The target is an NADPH-dependent FMN reductase from Bacillaceae: MKIAVISGTLVGSKPAVLAIQAVERLKQKNIEVVYINFKDYEFEFCDGRSIEEYNKDTKDLICLLEDVQGFIISTSILHGLIPGILKNFFEVMPMSIFRNKIFGYIASAGNEKHYLAIEYSLKPLASYLNAISLPKYVLSLSSDFNKSGEIINEGIVTEIEELVNNIIHTASNISA

The starting binder is a nanobody of 112 residues: EVQLVESGGGLVQAGGSLRLSCVASGISLSRKLNAWYRQPPGNERDWVATIDNQIIVYADSVKGRFTVSRDNAKNTLYLQMNSLEPEDTATYYCWDNKYDIWGQGTLVTVSS

Backbone model:
């Protein structure tokens, strides 16, 4: 079983901190992990070109992701919505990468109302891509971190463990 | 060929310190996700700490005692271990995310 963990933002460090917690929980359960931080990639905008016309970073991502069974997407919420780079990622990647795959969500937000970006943006997008969203997601707030960016709310770590368990269980049942 | 080689393990008294090194060849560690793990005798491999670019995340059991750093010029990942306890006795491994490769490990024994 192979699960992708995506730090799906160019803004802030908290999505990567939360993503790393998910990576380590997956590895503790002997799951093969593909970790992607968007800060390491130069994405081109979706402009209708064919796959072979995109740059190497984009084509490398397609190859890395075509064999995964599920995605944990860790992102920041910017102005109440998902970051533009995350939206562009979903536009550039072939839909076949996401079809029948399991999506789990982690968001770092400044406001509790930002769960709406998951429910009204990410989940509908995943549904359009023929992906299956886990109903439960992790929403973290600035108060869950200290000034050094370390998680101080152990409840968030527990929620990430539950999300990891849920994606493994769901992906196992669909693959069977 | 891509390779990770750990060194710096040994026998140390409780309360002591050690610095582990992981030298990479055939790949660059710069800005990439890398981690330290440890395997206590007769137990499963446990996560110790992860570095991704400038972000460092520690397991609770080592937080405040262990420090990860990376020297990009030497292509080397470090683990500074302070205030060592007998429970820290393990073989320590470094790992690279991009190639999903492990080093051979270096043994740390902490005597009481």
């Amino acid at each position: 079983m192979k699960i992708a963990v995506i730090s799906g933002t160019l803004v802030g460090s908290k999505p990567a901190v939360l993503a790393i917690q998910a990576v380590e929980r997956l590895k503790q359960k002997n799951i093969e992990v593909v970790y992607i931080n968007f800060k390491d990639y130069e994405f081109e905008f979706c402009d209708g070109r064919s796959i072979e016309e995109y740059n190497k970073d984009t084509k490398d991502l397609i190859c890395l992701l075509e064999d995964v069974q599920g995605f944990i997407i860790s992102t920041s919420i910017l102005h109440g919505l998902i970051p533009g780079i995350l939206k562009n990622f979903f536009e550039v990647m072939p839909m076949s990468i996401f079809r029948n795959k399991i999506f789990g969500y982690i968001a770092s937000a400044g406001n509790e109302k930002h769960y709406l970006a998951i429910e009204y943006s990410l989940k509908p997008l995943a549904s359009y891509l023929n992906a299956i969203s886990l109903p439960k997601y992790v929403l973290s707030l600035s108060s869950d971190f200290n000034k050094s960016g370390e998680i101080i709310n152990e409840g968030i770590v527990t929620e990430i463990e539950e999300l990891v368990n849920n994606i493994i269980h769901t992906a196992s049942n669909i693959s069977a | 060929e891509v390779q990770l080689v750990e060194s710096g393990g040994g026998l140390v008294q409780a309360g002591g310190s050690l610095r582990l090194s992981c030298v990479a060849s055939g790949i660059s560690l710069s800005r990439k996700l890398n981690a330290w793990y440890r395997q206590p005798p007769g137990n499963e491999r446990d996560w110790v700490a992860t570095i991704d670019n400038q972000i460092i995340v520690y397991a609770d059991s080592v937080k405040g005692r262990f420090t990860v750093s990376r020297d990009n010029a030497k292509n080397t990942l470090y683990l500074q271990m302070n205030s060592l306890e007998p429970e820290d006795t393990a073989t320590y491994y470094c790992w690279d995310n991009k190639y999903d490769i492990w080093g051979q490990g270096t043994l740390v024994t902490v005597s009481s």

The site combines a helical face of the target, running from Ser13 to Lys27, with a strand bearing Val33, Tyr35 and Asn37. Lys39 and Asp40 lie just beyond the strand, and a loop contributes Glu150 and Ile151. All structures and binding outcomes here are predictions drawn from computer models of the complex, not measurements. Residues are numbered sequentially, without an antibody numbering scheme.

In the starting complex, the binder's CDR2 spans helix and strand. Its Ile55 rests against target Ser13, Val57 against Val17 and Ile20, and Thr50 against Ile20, while Asp52 hydrogen-bonds to Tyr35 and Asn37. Binder Thr50 and framework Tyr37 hydrogen-bond to target Glu24, which framework Trp47 also touches. Leu33 of CDR1 meets target Tyr35, and Trp95 of CDR3 lies along target Lys27. Each variant is built on and compared with the incumbent, the best design so far.

The first variant, L33V/V57L, is predicted to impair binding. Binder Val33 still touches target Tyr35, and Leu57 still covers target Val17 and Ile20. The differences appear around them: binder Thr50 loses its hydrogen bond to Glu24, and Asp52 no longer nestles against Tyr35. New contacts, including a salt bridge from binder Lys98 to target Asp57, do not compensate. Even conservative exchanges may shift their neighbors, though neither edit can be blamed separately.

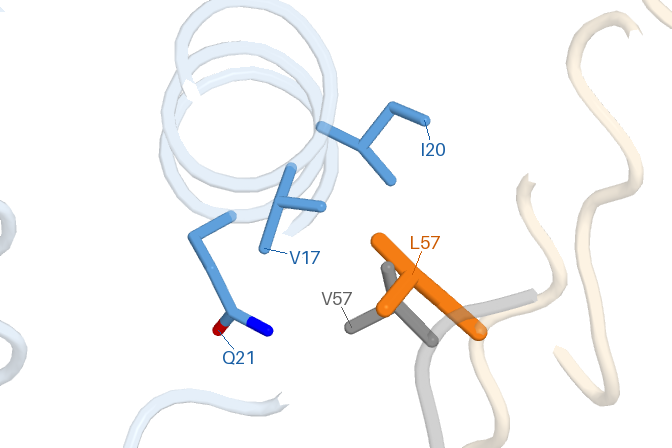
V57L is shown with target Val17, Ile20 and Gln21; in the close-ups, old side chains are gray, new ones orange and target residues blue. Dashes in these pictures mark polar contacts in a single prediction; some don't hold up in repeat predictions, and the text doesn't count them.

With A35H/D52V/I55H/N97M, predicted affinity falls sharply, and the model cannot place the binder reliably. Valine cannot make the side-chain hydrogen bonds that Asp52 offers the target strand, and histidine adds bulk at binder position 35, where alanine only grazes target Glu24. Either could matter, as could the other edits. The starting design remains the incumbent.

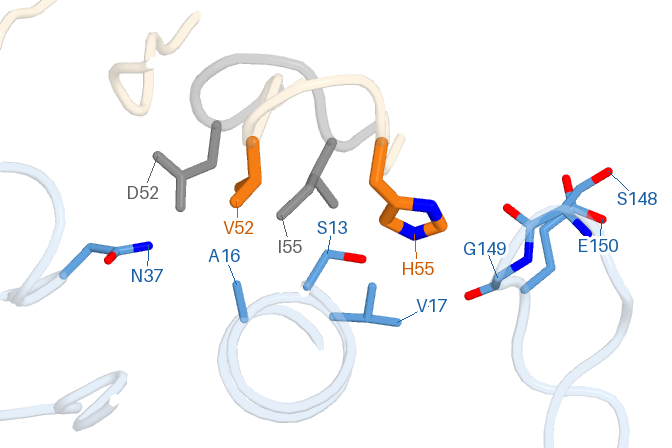
I55H and D52V appear with target Ser13, Ala16, Val17, Asn37 and Ser148 to Glu150.

N97Y is predicted to be beneficial. In CDR3, Asn97 only brushes target Val33 and Tyr35, whereas the new tyrosine lies against Tyr35 and hydrogen-bonds to its backbone. An exposed strand can offer both side-chain surface and free backbone groups, and tyrosine appears to have the reach and chemistry to use both. Framework Lys63 also gains a hydrogen bond to the backbone of target Ile151. The edit is carried forward.

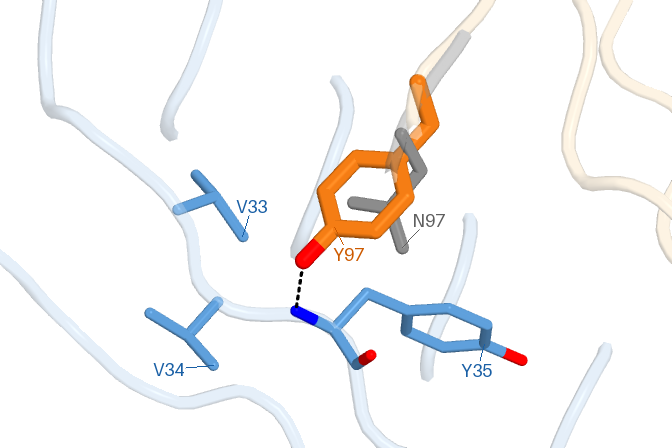
N97Y is drawn beside target Val33, Val34 and Tyr35.

I55V leaves predicted affinity about where it was. Binder Ile55 touches target Ser13, and the smaller valine touches Ala16 and Val17 as well. Either branched side chain seems to suit this end of the helix, and the wider spread of contacts brings no clear advantage. The incumbent keeps isoleucine.

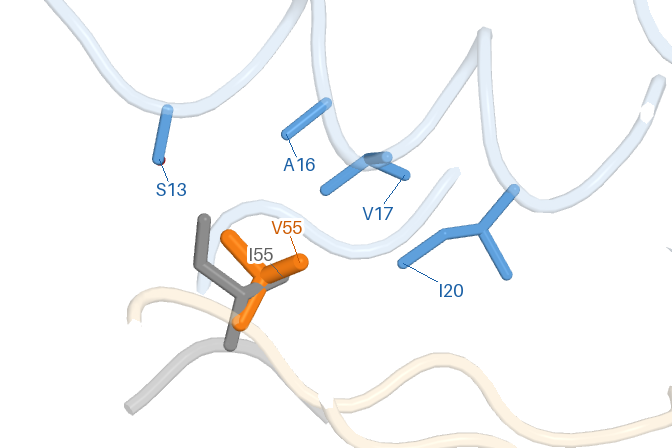
I55V is seen with target Ser13, Ala16, Val17 and Ile20.

A35Y/D52S/I55M is computed to be strongly unfavorable, with no dependable binding geometry. A large ring replaces the binder's small Ala35, flexible methionine replaces Ile55, and serine removes the charge and some of the reach of Asp52. Crowding near target Glu24 and a weaker hold on the strand are both plausible, but cannot be told apart.

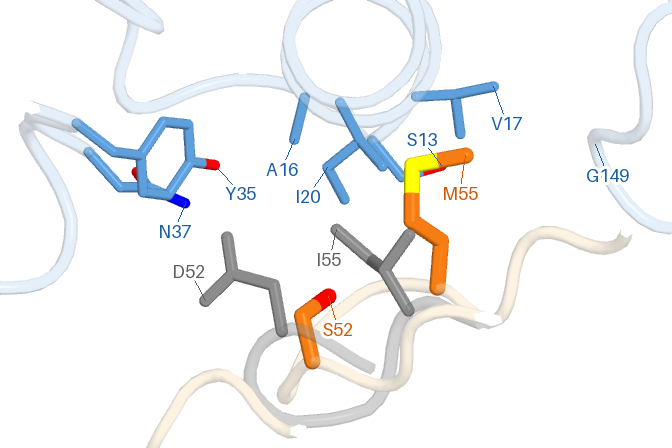
D52S and I55M, with the variant laid onto the earlier design's pose, are shown near target Ser13, Ala16, Val17, Ile20, Tyr35 and Asn37.

The variant D52Q is far less likely to bind, by the model. This edit alone leaves the complex without a convincing arrangement. Binder Asp52 sits near the like charge of target Asp40, so a neutral amide might seem a relief. The result suggests instead that the carboxylate, a strong hydrogen-bond acceptor, is worth more to target Tyr35 and Asn37 than the repulsion costs.

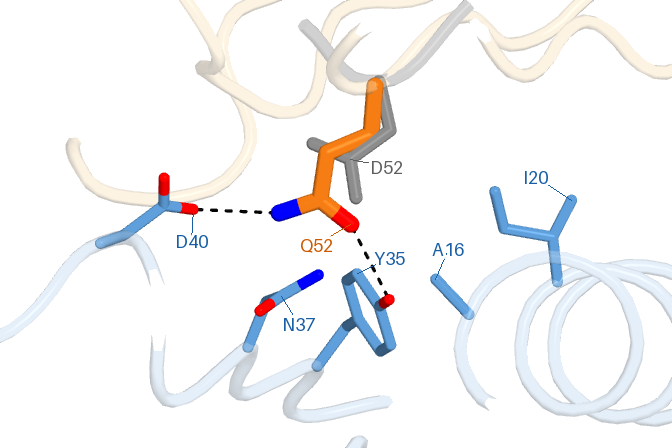
D52Q is shown among target Ala16, Ile20, Tyr35, Asn37 and Asp40.

L33W/T50R/I55F/V57Y is predicted to be highly deleterious, and again no trustworthy complex emerges. Every edit enlarges a side chain already in contact with the target, including Val57, which in the incumbent touches Val17, Ile20 and Gln21. Arginine could in principle pair with target Glu24, but the helical face probably cannot accommodate so much added bulk at once.

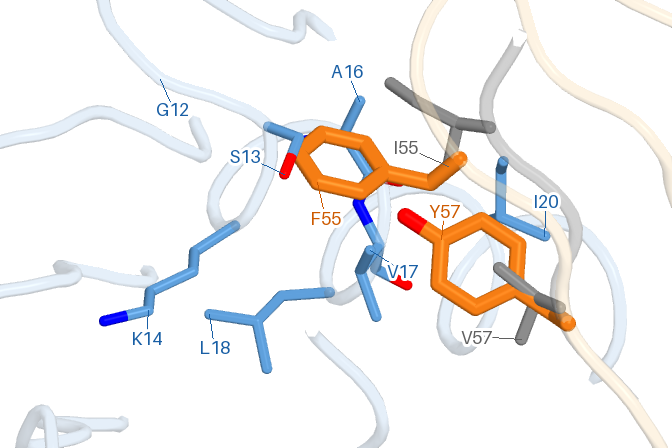
V57Y and I55F, with the variant superposed on the earlier design's pose, are drawn with target residues including Ser13, Ala16, Val17 and Ile20.

L33Y/N53H/I55V is predicted to improve binding. Binder Tyr33 keeps the leucine's contact with target Tyr35 and extends to Ile20, linking strand and helix. In CDR2, His53 preserves the asparagine's hydrogen bond to target Asp40 and lays its ring against Lys39 and Asp40. Val55 again meets Ser13, Ala16 and Val17. The gain comes despite the loss of the binder's Thr50 hydrogen bond to Glu24 and its Trp95 contact with Lys27. Since I55V was neutral alone, the new rings are the likelier source, though their shares are unknown. All three edits enter the incumbent.

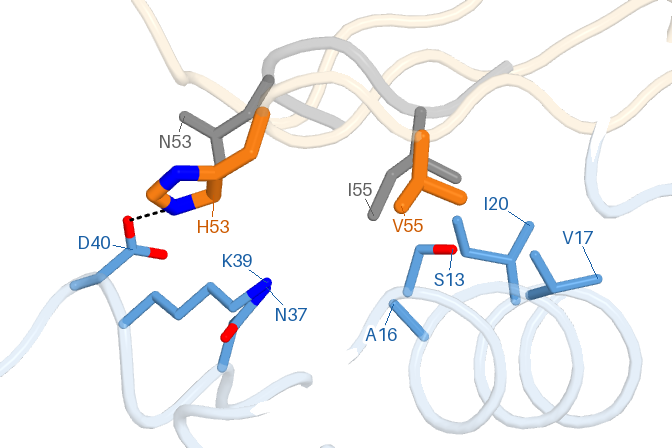
I55V and N53H appear with target Ser13, Ala16, Val17, Ile20, Asn37, Lys39 and Asp40.

With R31N/Q54D/I56K/Y99H, predicted affinity rises. Binder position 31 only skims target Asp40, before and after, and the other edited positions make no persistent contact. Elsewhere, binder Tyr33 gains a hydrogen bond to target Glu24 and Trp95 returns to Lys27, while His53 fits less closely against Asp40. The edited residues' own contacts do not explain the gain, which may reflect a change in how the loops sit. This variant becomes the incumbent.

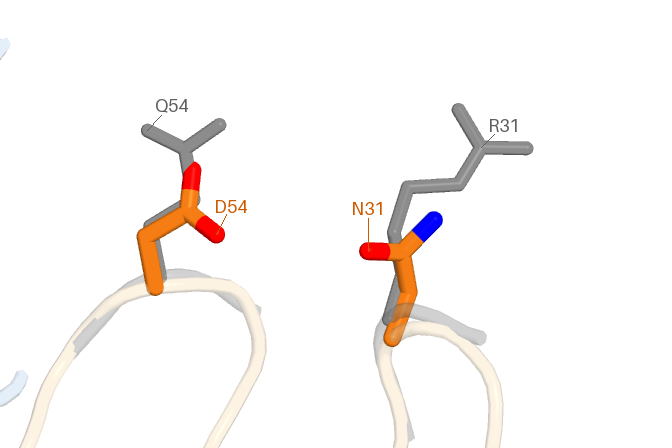
R31N and Q54D are shown, with no target residue close enough to draw.

Y33G/T50V/Y58S/Y97F is predicted to impair binding severely. Glycine at binder position 33 gives up the contacts with target Ile20, Glu24 and Tyr35. Phe97 still leans on Tyr35 but, lacking a hydroxyl, loses the hydrogen bond to its backbone. Val50 retains the contact with Ile20, and Ser58 loses only glancing contacts with Gln21 and Glu150. The tyrosines at 33 and 97 look like the costliest losses, although neither is tested alone here.

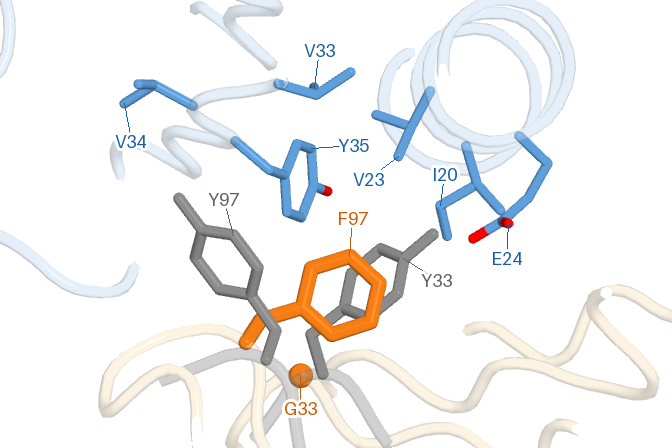
Y97F and Y33G are drawn with target Ile20, Val23, Glu24 and Val33 to Tyr35.

S30G/K32G is computed to be favorable and is carried forward. Neither CDR1 position makes lasting contact with the target, before or after, though binder His53 regains its close fit against target Asp40. Glycine permits backbone angles that other residues resist and might help the loop settle around Tyr33, but the contacts do not establish a cause.

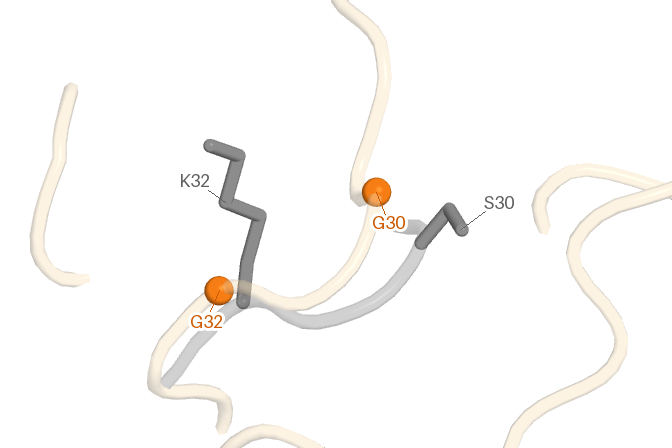
S30G and K32G are shown without target residues, as none lies near enough.

For Y33L/T50S/D52N, predicted affinity falls steeply. Binder Leu33 keeps target Ile20 and Tyr35, but loses the incumbent tyrosine's contact with Val23 and its hydrogen bond to Glu24. Ser50, a methyl group short of threonine, now scarcely reaches Ile20, and framework Tyr37 loosens against Glu24. Asn52 still hydrogen-bonds to target Tyr35 and Asn37, though perhaps more weakly than a carboxylate. Poorer coverage of the helix and the loss of that charge may both contribute.

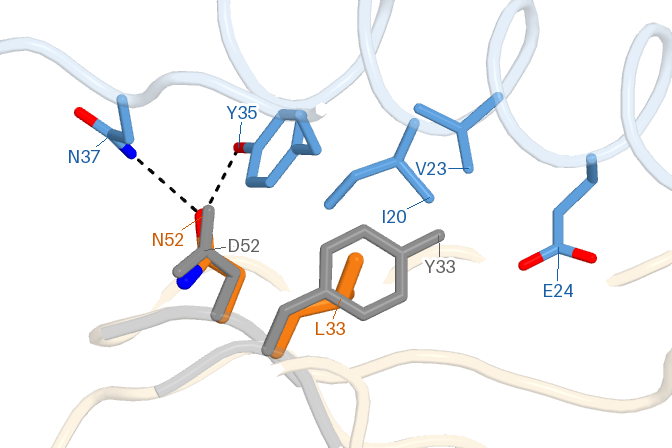
D52N and Y33L appear beside target Ile20, Val23, Glu24, Tyr35 and Asn37.

D52Y/Y97H makes binding much less likely, by the model. Binder Tyr52 rests against target Tyr35 and Asn37 without hydrogen-bonding to them, and bonds to Asp40 instead. Its neighbor His53 loses its snug fit with Lys39 and Asp40, and Val55 leaves Ser13. His97 makes only faint contact with the strand and no backbone hydrogen bond. Both edits thus weaken attachment to the same strand, which a restored bond from binder Thr50 to Glu24 apparently cannot offset.

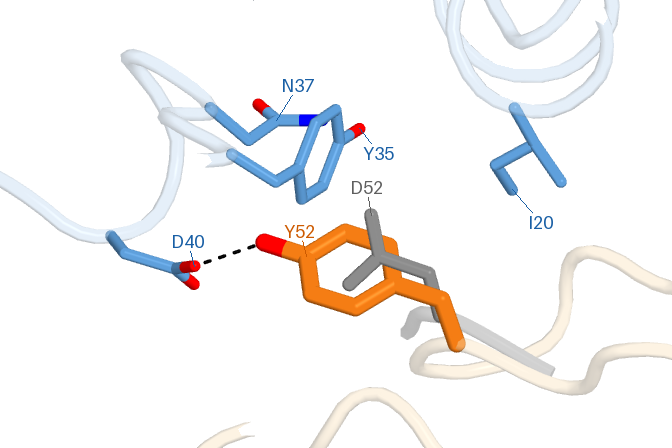
D52Y is shown with target Ile20, Tyr35, Asn37 and Asp40.

D52E is predicted to be neutral. Glutamate maintains the hydrogen bonds to target Tyr35 and Asn37, adds close contact with Asn37, and remains near Asp40. Binder Lys63 also forms a salt bridge with target Glu154, to no evident net benefit. Glutamate and glutamine are nearly the same size, so the contrast with D52Q points to charge rather than length, although the two were tried in different incumbents. Asp52 stays.

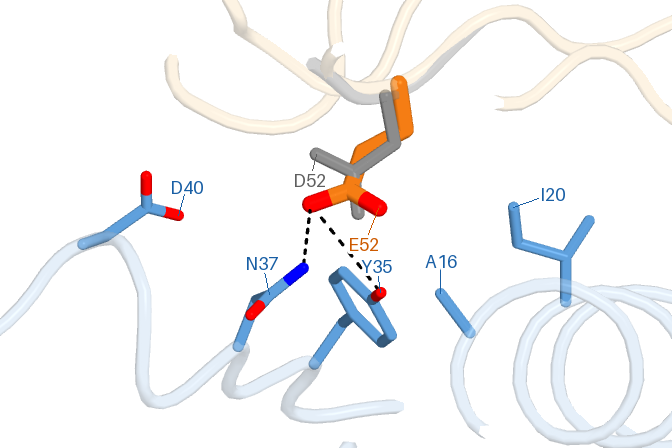
D52E is drawn among target Ala16, Ile20, Tyr35, Asn37 and Asp40.

D52E/W95I is predicted to be strongly deleterious. Glu52 makes the same contacts as before, and since that edit alone is neutral, the loss points to W95I. Isoleucine fails to hold target Lys27, whose long aliphatic stem suits a broad indole ring. Binder Tyr33 also loses Ile20, Val23 and its hydrogen bond to Glu24, while Tyr97 gains a hydrogen bond to Lys27. Trp95 may therefore help position Tyr33 as well as touching the target itself.

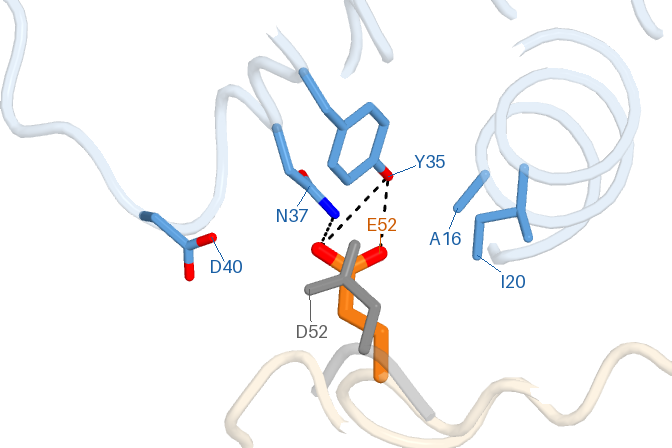
The D52E edit of this variant is seen with target Ala16, Ile20, Tyr35, Asn37 and Asp40.

Y33W/D52L/H53R/V57F is computed to be highly unfavorable, and the model finds no reliable placement. The binder loses the Tyr33 hydroxyl and the Asp52 carboxylate, trades the His53 ring for a long cation beside target Lys39 and Asp40, and gains bulk over Val17 and Ile20. Any of these could contribute.

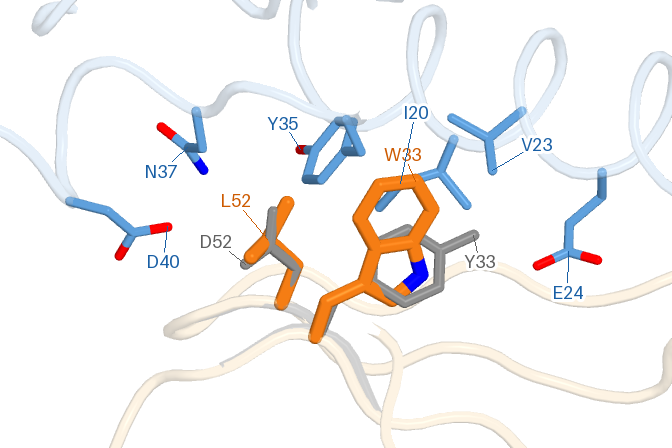
Y33W and D52L, with the variant placed on the earlier design's pose, appear with target Ile20, Val23, Glu24, Tyr35, Asn37 and Asp40.

The best design overall carries S30G/R31N/K32G/L33Y/N53H/Q54D/I55V/I56K/N97Y/Y99H. It is predicted to bind far better than the start, and its interface is modeled with confidence. Its sequence is: EVQLVESGGGLVQAGGSLRLSCVASGISLGNGYNAWYRQPPGNERDWVATIDHDVKVYADSVKGRFTVSRDNAKNTLYLQMNSLEPEDTATYYCWDYKHDIWGQGTLVTVSS

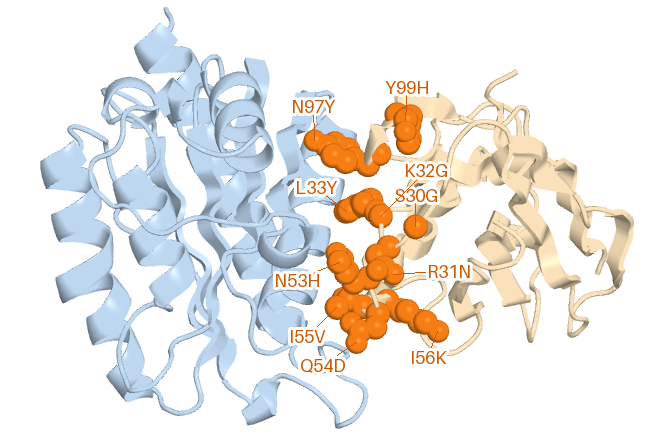
The whole final complex has the target in pale blue and the binder in pale orange, with side chains that differ from the start as orange spheres.

The predictions favor a binder that holds the target's strand and helix together. On the strand, they favor a carboxylate, Asp or Glu, at binder position 52 for target Tyr35 and Asn37, and tyrosine at 97 for the side chain and backbone of Tyr35. Histidine at 53 fits Lys39 and Asp40. Toward the helix, they favor tyrosine at 33, reaching from Tyr35 to Ile20, Val23 and Glu24, and tryptophan at 95 against Lys27, although the case for Tyr33 and His53 rests on combined edits. Compact branched residues at 50, 55 and 57 cover the helix from Ser13 to Gln21. Framework Tyr37, Trp47 and Lys63 complete the interface but were never varied.

The clearest things to avoid are neutralizing binder position 52 to escape target Asp40 and trading Trp95 for a smaller aliphatic residue. Variants that replace the tyrosines at 33 or 97, enlarge Ala35, or put aromatic rings at 55 or 57 also fare poorly in the models, always alongside other edits. Loop positions outside the interface, including glycines at 30 and 32, remain worth exploring, since predicted binding can improve through residues that make no steady contact with the target.